# Interface mutations in a nanobody against a Bacillota NUDIX hydrolase

The target was a NUDIX hydrolase from Bacillota, a member of an enzyme family that typically cleaves nucleoside diphosphate derivatives. Its binding site comprised an exposed β-strand edge with neighbouring strands, loops and a helix.

Target sequence: MAIRKDNVKTVADTRFVRVFDLQYEEGAHYYDASRRELENIAAIKSENDFNSMLPDAVSGFLVIETPDSEPRLLLDYEYRYPTGQYMLSIPAGLVDESDKESDQPLFTAMKREIYEETGIMLKVTDDIRMVNPLVFNSPGFTDECTALIAMTAHLDDLSELNQKGAVGSEKFAGFLLATREEVLRLLRDGKDPHGHRYPMVTWCAMMYFVSDLWKA

Starting nanobody sequence: QVQLQESGGGLVQAGGSLRLSCTTSGFTSGPKSTSWFRQAPGEEREFVGAINSDGSFTDYADSVKGRFTISRDNAKNTFYLQMNSLKTEDTAVYYCAADRQLLINLRRPEFWDYWGQGTQVTVSS

Computed backbone of the complex, before any changes:
């Protein structure tokens, strides 16, 4: 059962993130972090609205194919302010209002984020497909959610890769292009090649890649 | 077992040239990524440039672009830094680095697994 809007108080409200106090019973409280305005938080949605909501973001499982090389999963290093570290990540970004004007807003957002974060402009011969239109990142703490989108880009070489499209507070530190065997090693180690932890969504991309579902 | 050995450092006049070499050993098929960093006294280790195993990607710091060239000779397990038009601000200990992974535009030293011991380059005015 959704929580009534009347039983929600805003505890913190910044330009980019909010904290809500969800009173789920008289005198009983649960704290929720959200990117959303109060009227749009997942906690208060009807079942129909919850089942039809768009995610906050798109996250890309990008496979690179070049001539004479085996397929590689594209991973990048992005600075994550909450951890204070450059973390091995995947291309991802928020869905913009302009993306929502498209009849396929999630694919439109994903193609834009891929270009901005990797320099790759997906061709008609490249593959793009929905893995899951909405997954919740950490629903015990936040209603933040993302689409998972798989792509295969066919490149002649790696010269077009760049991160010049980074905007705002984004900080990137290059790419790690991993073969299947290298991804299996990262999964076994539970850490990147230098012993640093990686986010759950990176783990998901690596698992998807080694499962061979990306070929479907 | 993985070892990197720099050579070719020394004293050179401003405007001159110097070629550094880094010999690698202990890699099964050679390193997939190789790079050069440098460190001046009291400064942090700074990226100079990188090249991947087949030479299809090179990357250079803005301060050296057009003056320095990285190359590899995979048959000799050696990679090079050709330094031309040297300036006094190029004075530093130069380190070679290598990695088993394909690293693209990764300029921070903490992301490189294997390092040489460094070779001094001194550019006099």
């Amino acid at each position: 059962m959704a929580i009534r809007k009347d039983n929600v108080k805003t505890v913190a409200d910044t330009r980019f993130v909010r904290v809500f106090d969800l009173q789920y019973e008289e005198g009983a409280h649960y704290y929720d972090a959200s990117r959303r305005e109060l009227e749009n938080i997942a906690a208060i949605k009807s079942e129909n609205d919850f089942n039809s909501m768009l995610p906050d973001a798109v996250s890309g499982f990008l496979v690179i194919e070049t001539p004479d090389s085996e397929p590689r999963l594209l991973l990048d290093y992005e600075y994550r302010y909450p951890t204070g570290q450059y973390m091995l990540s995947i291309p991802a970004g928020l869905v913009d209002e302009s993306d929502k004007e498209s009849d396929q807003p999630l694919f439109t957002a994903m193609k834009r984020e891929i270009y901005e974060e990797t320099g790759i402009m997906l061709k008609v011969t490249d593959d793009i497909r929905m893995v899951n239109p909405l997954v919740f990142n950490s629903p015990g703490f936040t209603d933040e959610c993302t689409a998972l989108i798989a792509m295969t880009a066919h490149l002649d070489d790696l010269s077009e890769l760049n991160q010049k499209g980074a905007v705002g507070s984004e900080k990137f530190a290059g790419f790690l292009l991993a073969t299947r065997e290298e991804v299996l090693r990262l999964l076994r180690d539970g850490k990147d090649p230098h012993g640093h932890r990686y986010p759950m969504v990176t783990w998901c991309a690596m698992m998807y890649f080694v499962s061979d579902l990306w070929k479907a | 077992q993985v070892q990197l050995q720099e050579s070719g450092g020394g004293l050179v006049q401003a405007g001159g040239s110097l070629r550094l070499s880094c010999t690698t050993s202990g890699f099964t098929s050679g390193p997939k990524s190789t790079s050069w960093f440098r460190q001046a006294p009291g400064e942090e280790r700074e990226f100079v440039g990188a090249i991947n195993s087949d030479g299809s990607f090179t990357d250079y710091a803005d301060s050296v672009k057009g003056r320095f060239t990285i190359s590899r000779d995979n048959a000799k397990n050696t990679f090079y830094l050709q330094m031309n038009s040297l300036k006094t601000e190029d004075t530093a200990v130069y380190y070679c680095a290598a990695d088993r992974q394909l690293l693209i535009n990764l300029r921070r030293p903490e992301f490189w697994d294997y390092w040489g011991q460094g070779t001094q380059v001194t550019v006099s005015s």

All structures were modelled, and every effect on binding is a prediction, not a measurement. Numbering is sequential along each chain and follows no antibody scheme.

The starting nanobody engaged the target mainly through CDR3. Binder L102 and I104 formed backbone hydrogen bonds with target L177 and F175, while binder F111 lay among target Y77, Y86, A173 and H194. Each trial made one binder mutation in the best design so far, termed the reference, and was compared with it.

## Trial 1: L102R

Binder L102 rested against target R72 and L177 at the strand edge. Its replacement with arginine was expected to reduce affinity greatly. The variant could not be placed reliably on the target, possibly because the new positive charge was repelled by target R72.

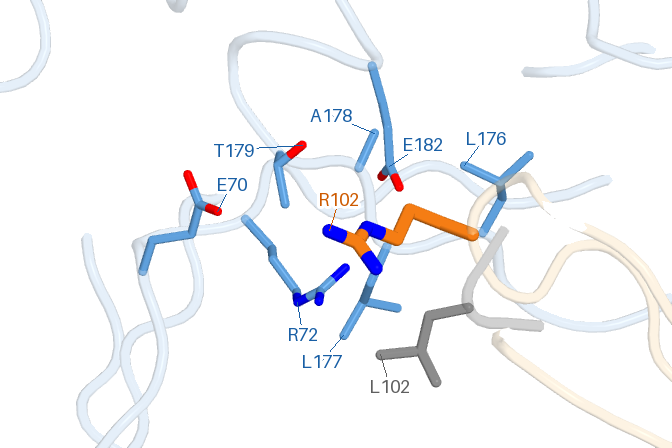
L102R overlaid on the reference pose near target R72, L177 and E182, with the old side chain gray, the new one orange and target residues blue. In every panel, a dashed line is a polar contact in that particular model; the discussion ignores those that don't recur across predictions.

## Trial 2: E110A

Binder E110 hydrogen-bonded to target H194 through its backbone. Alanine here was expected to reduce affinity, and no dependable pose emerged. Alanine can form the same backbone bond, so the contacts did not explain the loss.

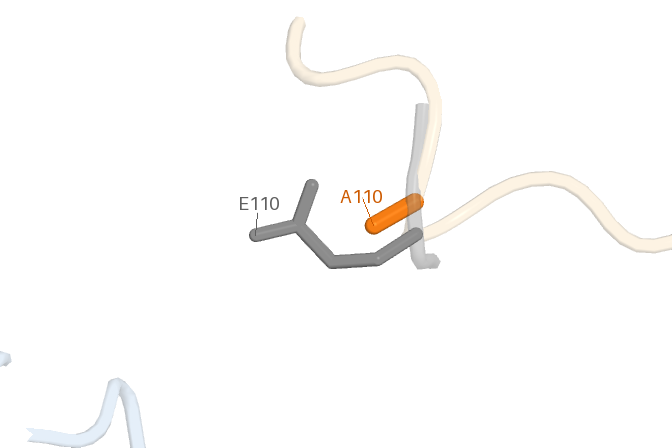
E110A, with no target residue close enough to be drawn.

## Trial 3: I104K

Lysine replaced binder I104, whose side chain met target L161 and F175. A large reduction in affinity was expected. The binding geometry was uncertain, but burying a charge against this nonpolar patch was probably costly.

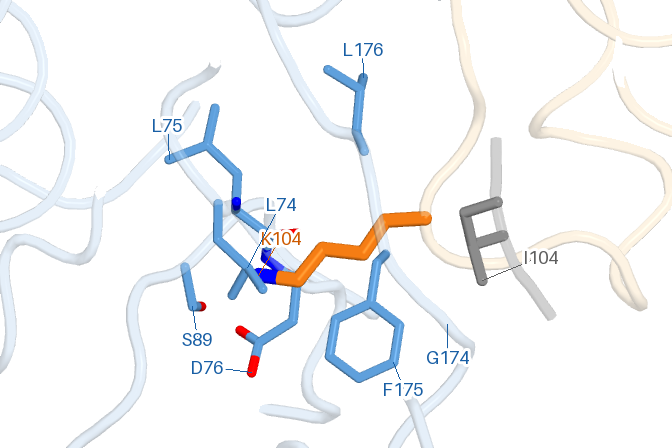
I104K overlaid on the reference pose near target L74, D76 and F175.

## Trial 4: I104L

The same isoleucine, against target L161 and F175, was changed to leucine. Expected affinity was essentially unchanged, and the reference kept I104. Leucine preserved the backbone bond and packing with target F175 but exchanged L161 for L158 and L177, apparently an even trade of hydrophobic contacts.

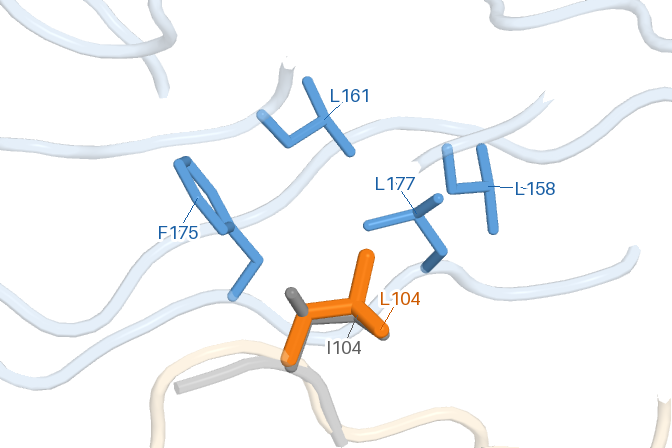
I104L among target L158, L161, F175 and L177.

## Trial 5: L102F

Phenylalanine took the place of binder L102 beside target R72 and L177. This mutation was expected to reduce affinity. Without a reliable pose the cause remained tentative, although a rigid ring may have been too bulky for the position.

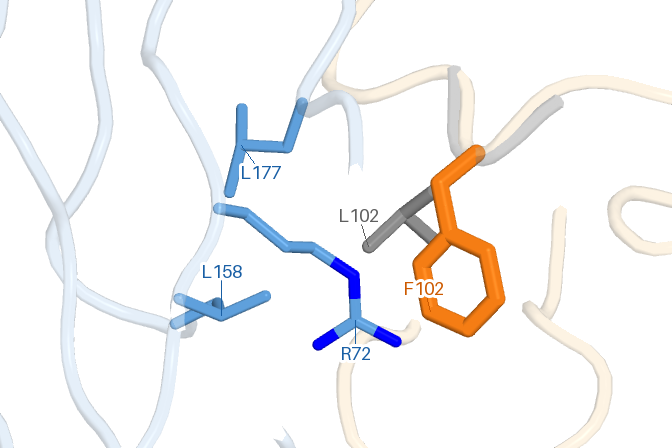
L102F beside target R72, L158 and L177.

## Trial 6: L102Q

Binder L102, in contact with target R72 and L177, was next changed to glutamine. Little change in affinity was expected, so leucine stayed. Glutamine kept the backbone bond to target L177 and both touched and hydrogen-bonded to R72. That polar bond plausibly offset the lost packing against target L177.

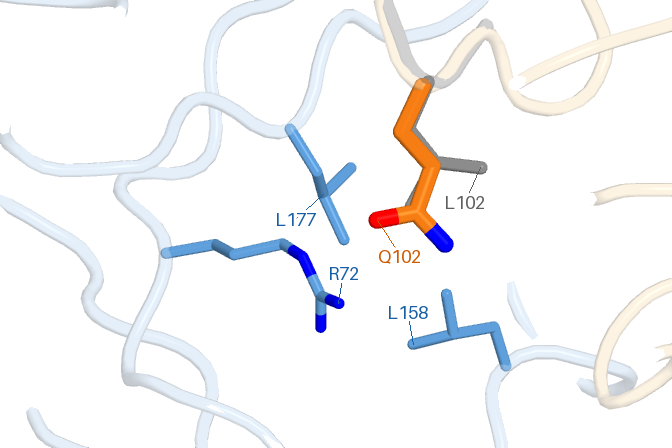
L102Q beside target R72, L158 and L177.

## Trial 7: N105G

Glycine replaced binder N105, which only grazed target L161, N162, A173, G174 and F175. The mutation was expected to enhance affinity, and the variant became the reference. Glycine merely brushed target A173 and G174, so new contacts did not account for the gain. Its greater backbone freedom may have eased the loop's turn away from the target strand.

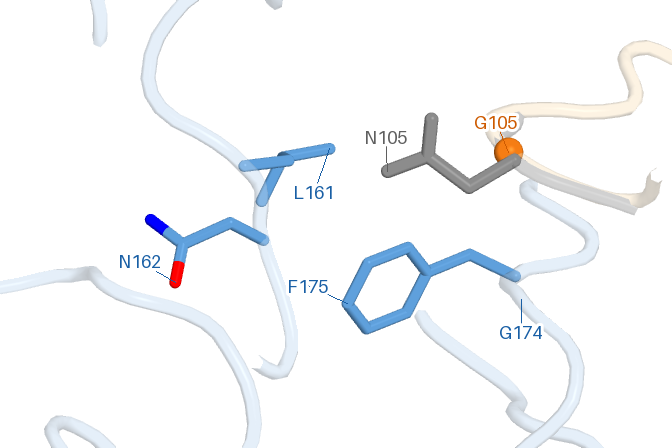
N105G near target L161, N162, G174 and F175.

## Trial 8: F111L

Binder F111, nestled among target Y77, Y86, A173 and H194, was mutated to leucine. Affinity was expected to remain similar, and F111 was retained. Leucine still reached target Y77 and H194 and kept the backbone bond to H194. Binder R108 gained contact with target A173, while binder L106 lost target A173 and G174. The remaining packing apparently sufficed without an aromatic ring.

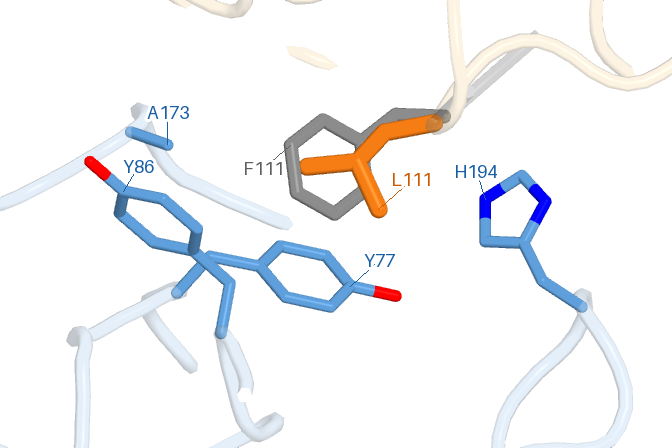
F111L among target Y77, Y86, A173 and H194.

## Trial 9: L102I

Isoleucine was substituted for binder L102, which lay against target R72 and L177. The expected effect was reduced affinity. Isoleucine kept those contacts and the backbone bond and added target L158, so the contacts offered no explanation. Leucine and glutamine both lack a branch at the β-carbon, suggesting that bulk near the backbone fitted poorly here.

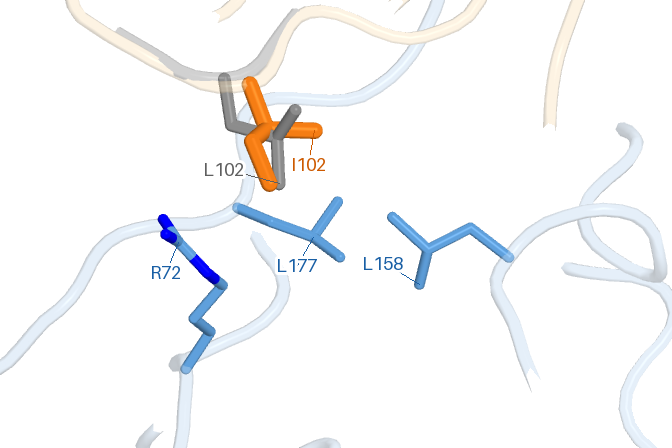
L102I beside target R72, L158 and L177.

## Trial 10: F111I

Binder F111, whose ring touched target Y77, Y86, A173 and H194, was changed to isoleucine. This was expected to reduce affinity sharply. Only the packing and backbone bond with target H194 survived. Because the tolerated leucine had also reached target Y77, losing that tyrosine was a likely cause.

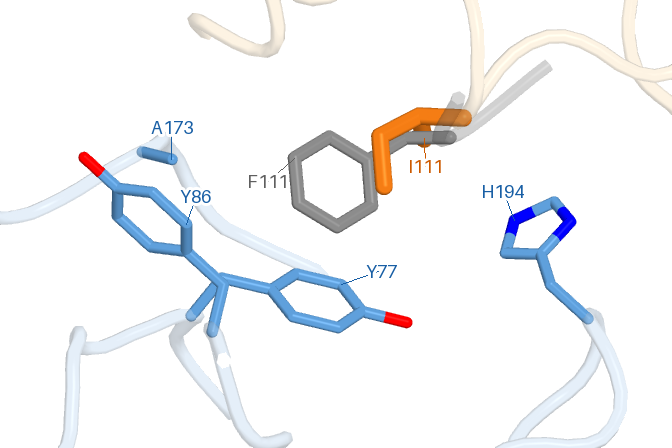
F111I with target Y77, Y86, A173 and H194.

## Trial 11: I104L

Leucine again replaced binder I104 against target L161 and F175, now in a reference carrying G105. This time it was expected to reduce affinity. Leucine made the same contacts as in trial 4, and binder F57 additionally met target L158. The contacts left the loss unexplained, though the adjacent glycine may have changed which side-chain shape best suited the loop.

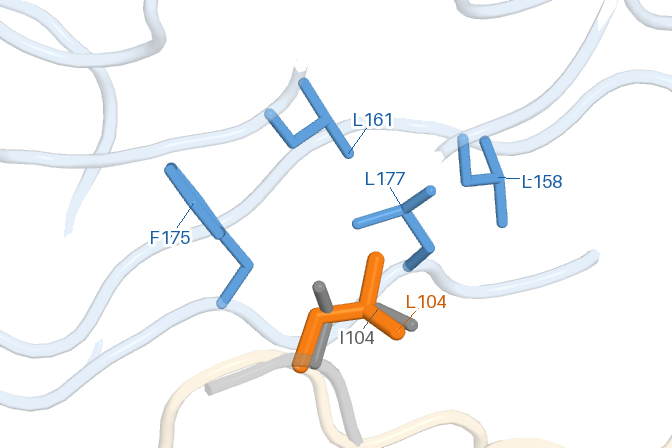
I104L with target L158, L161, F175 and L177.

## Trial 12: Q101W

Binder Q101, which in this reference touched target L176 and P193, was mutated to tryptophan. The change was expected to enhance affinity and was carried forward with G105. Tryptophan kept both contacts and extended to E182, R185 and L186 on the target helix. Binder F57 and L106 also gained contact with target L158 and F175, respectively. The broad indole ring probably covered nonpolar surface that glutamine had left exposed.

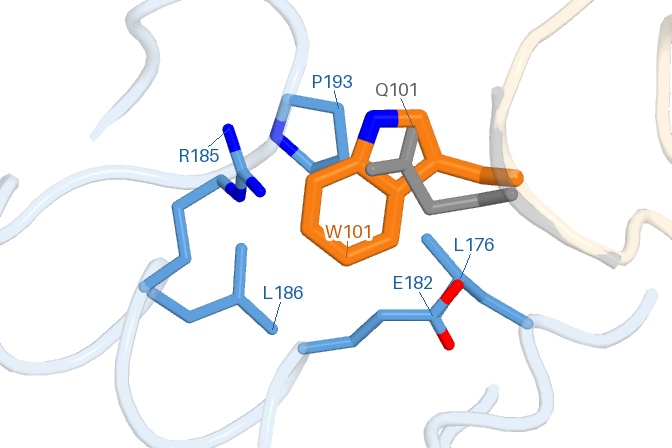
Q101W among target L176, E182, R185, L186 and P193.

## Trial 13: W101D

Aspartate replaced binder W101, which spanned target L176, E182, R185, L186 and P193. Reduced affinity was expected. Aspartate still touched target L176 and P193 and formed a salt bridge with R185, but sat near the like charge of E182. Binder L106 also lost target F175. Repulsion and diminished packing presumably outweighed the salt bridge.

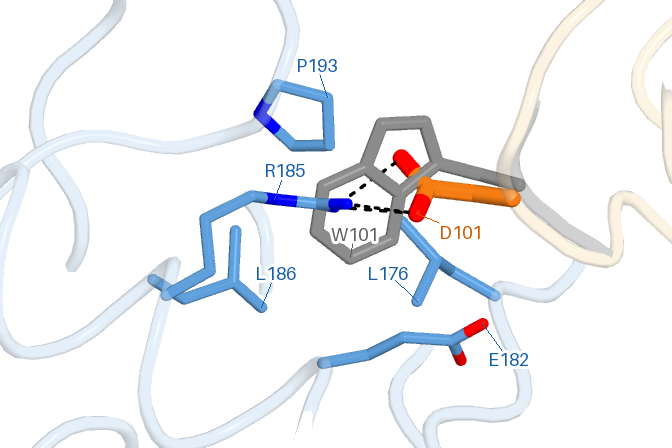
W101D among target L176, E182, R185, L186 and P193.

## Trial 14: L106V

Binder L106, lying across target Y77, A173, G174 and F175, was shortened to valine. This variant was expected to enhance affinity and became the reference. Valine touched only target G174, and contact with target A173 passed from binder F111 to binder R108. A compact side chain may have let the loop settle more comfortably despite making fewer contacts itself.

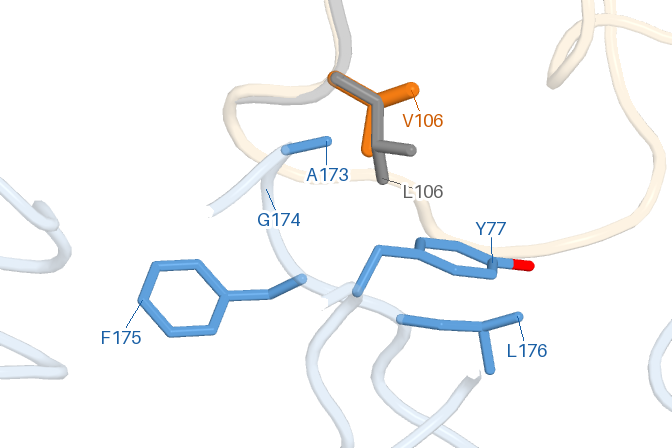
L106V near target Y77, A173, G174 and F175.

## Trial 15: V106Y

Tyrosine replaced binder V106, which sat against target G174. A steep reduction in affinity was expected. Tyrosine contacted target Y77, G174 and F175 and hydrogen-bonded to the F175 backbone. However, binder L103 lost target L176, and target A173 reverted from binder R108 to binder F111. The large ring probably displaced neighbouring parts of CDR3, consistent with valine outranking leucine.

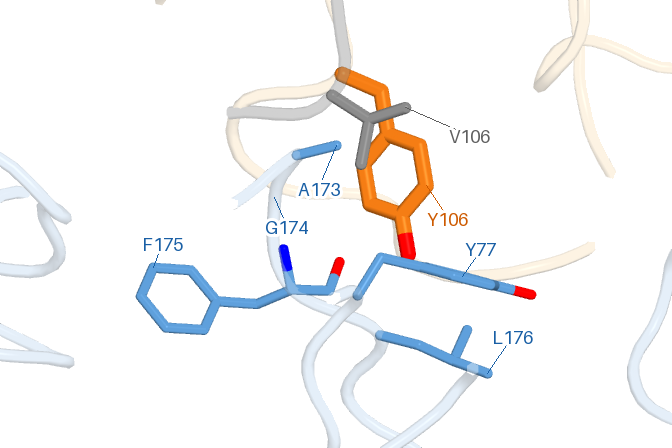
V106Y near target Y77, A173, G174, F175 and L176.

## The design carrying Q101W, N105G and L106V

The best design combined these three mutations, which together were expected to enhance affinity greatly over the starting nanobody. Its interface was modelled with confidence.

Final sequence: QVQLQESGGGLVQAGGSLRLSCTTSGFTSGPKSTSWFRQAPGEEREFVGAINSDGSFTDYADSVKGRFTISRDNAKNTFYLQMNSLKTEDTAVYYCAADRWLLIGVRRPEFWDYWGQGTQVTVSS

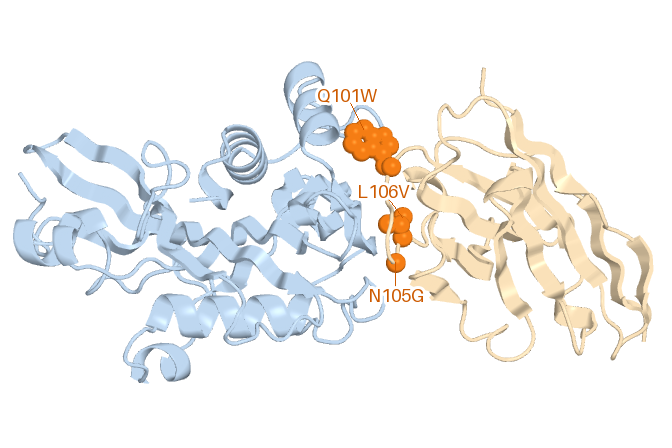
The final complex, with the target pale blue, the binder pale orange and side chains that differ from the start as orange spheres.

## What the predictions favored

The predictions favored a CDR3 paired with the target strand through the backbones of binder positions 102 and 104. Position 102 suited leucine or glutamine, both uncharged, medium-sized and unbranched at the β-carbon. Position 104 needed a hydrophobic side chain, preferably isoleucine once glycine occupied 105.

Around this core, the models preferred a large aromatic at binder 101 against the target helix, glycine at 105 and compact valine at 106. Binder 111 needed to reach target Y77, as phenylalanine and leucine did, and E110 was better kept than trimmed to alanine. Binder K32, L103, R108 and D113 also made contacts but were not varied.

Predicted affinity suffered most from positive charge at binder 102 or 104, tyrosine at 106 and isoleucine at 111. Phenylalanine or isoleucine at 102 and aspartate in place of W101 were also unfavorable. Side-chain shape and charge were better guides than added contacts alone.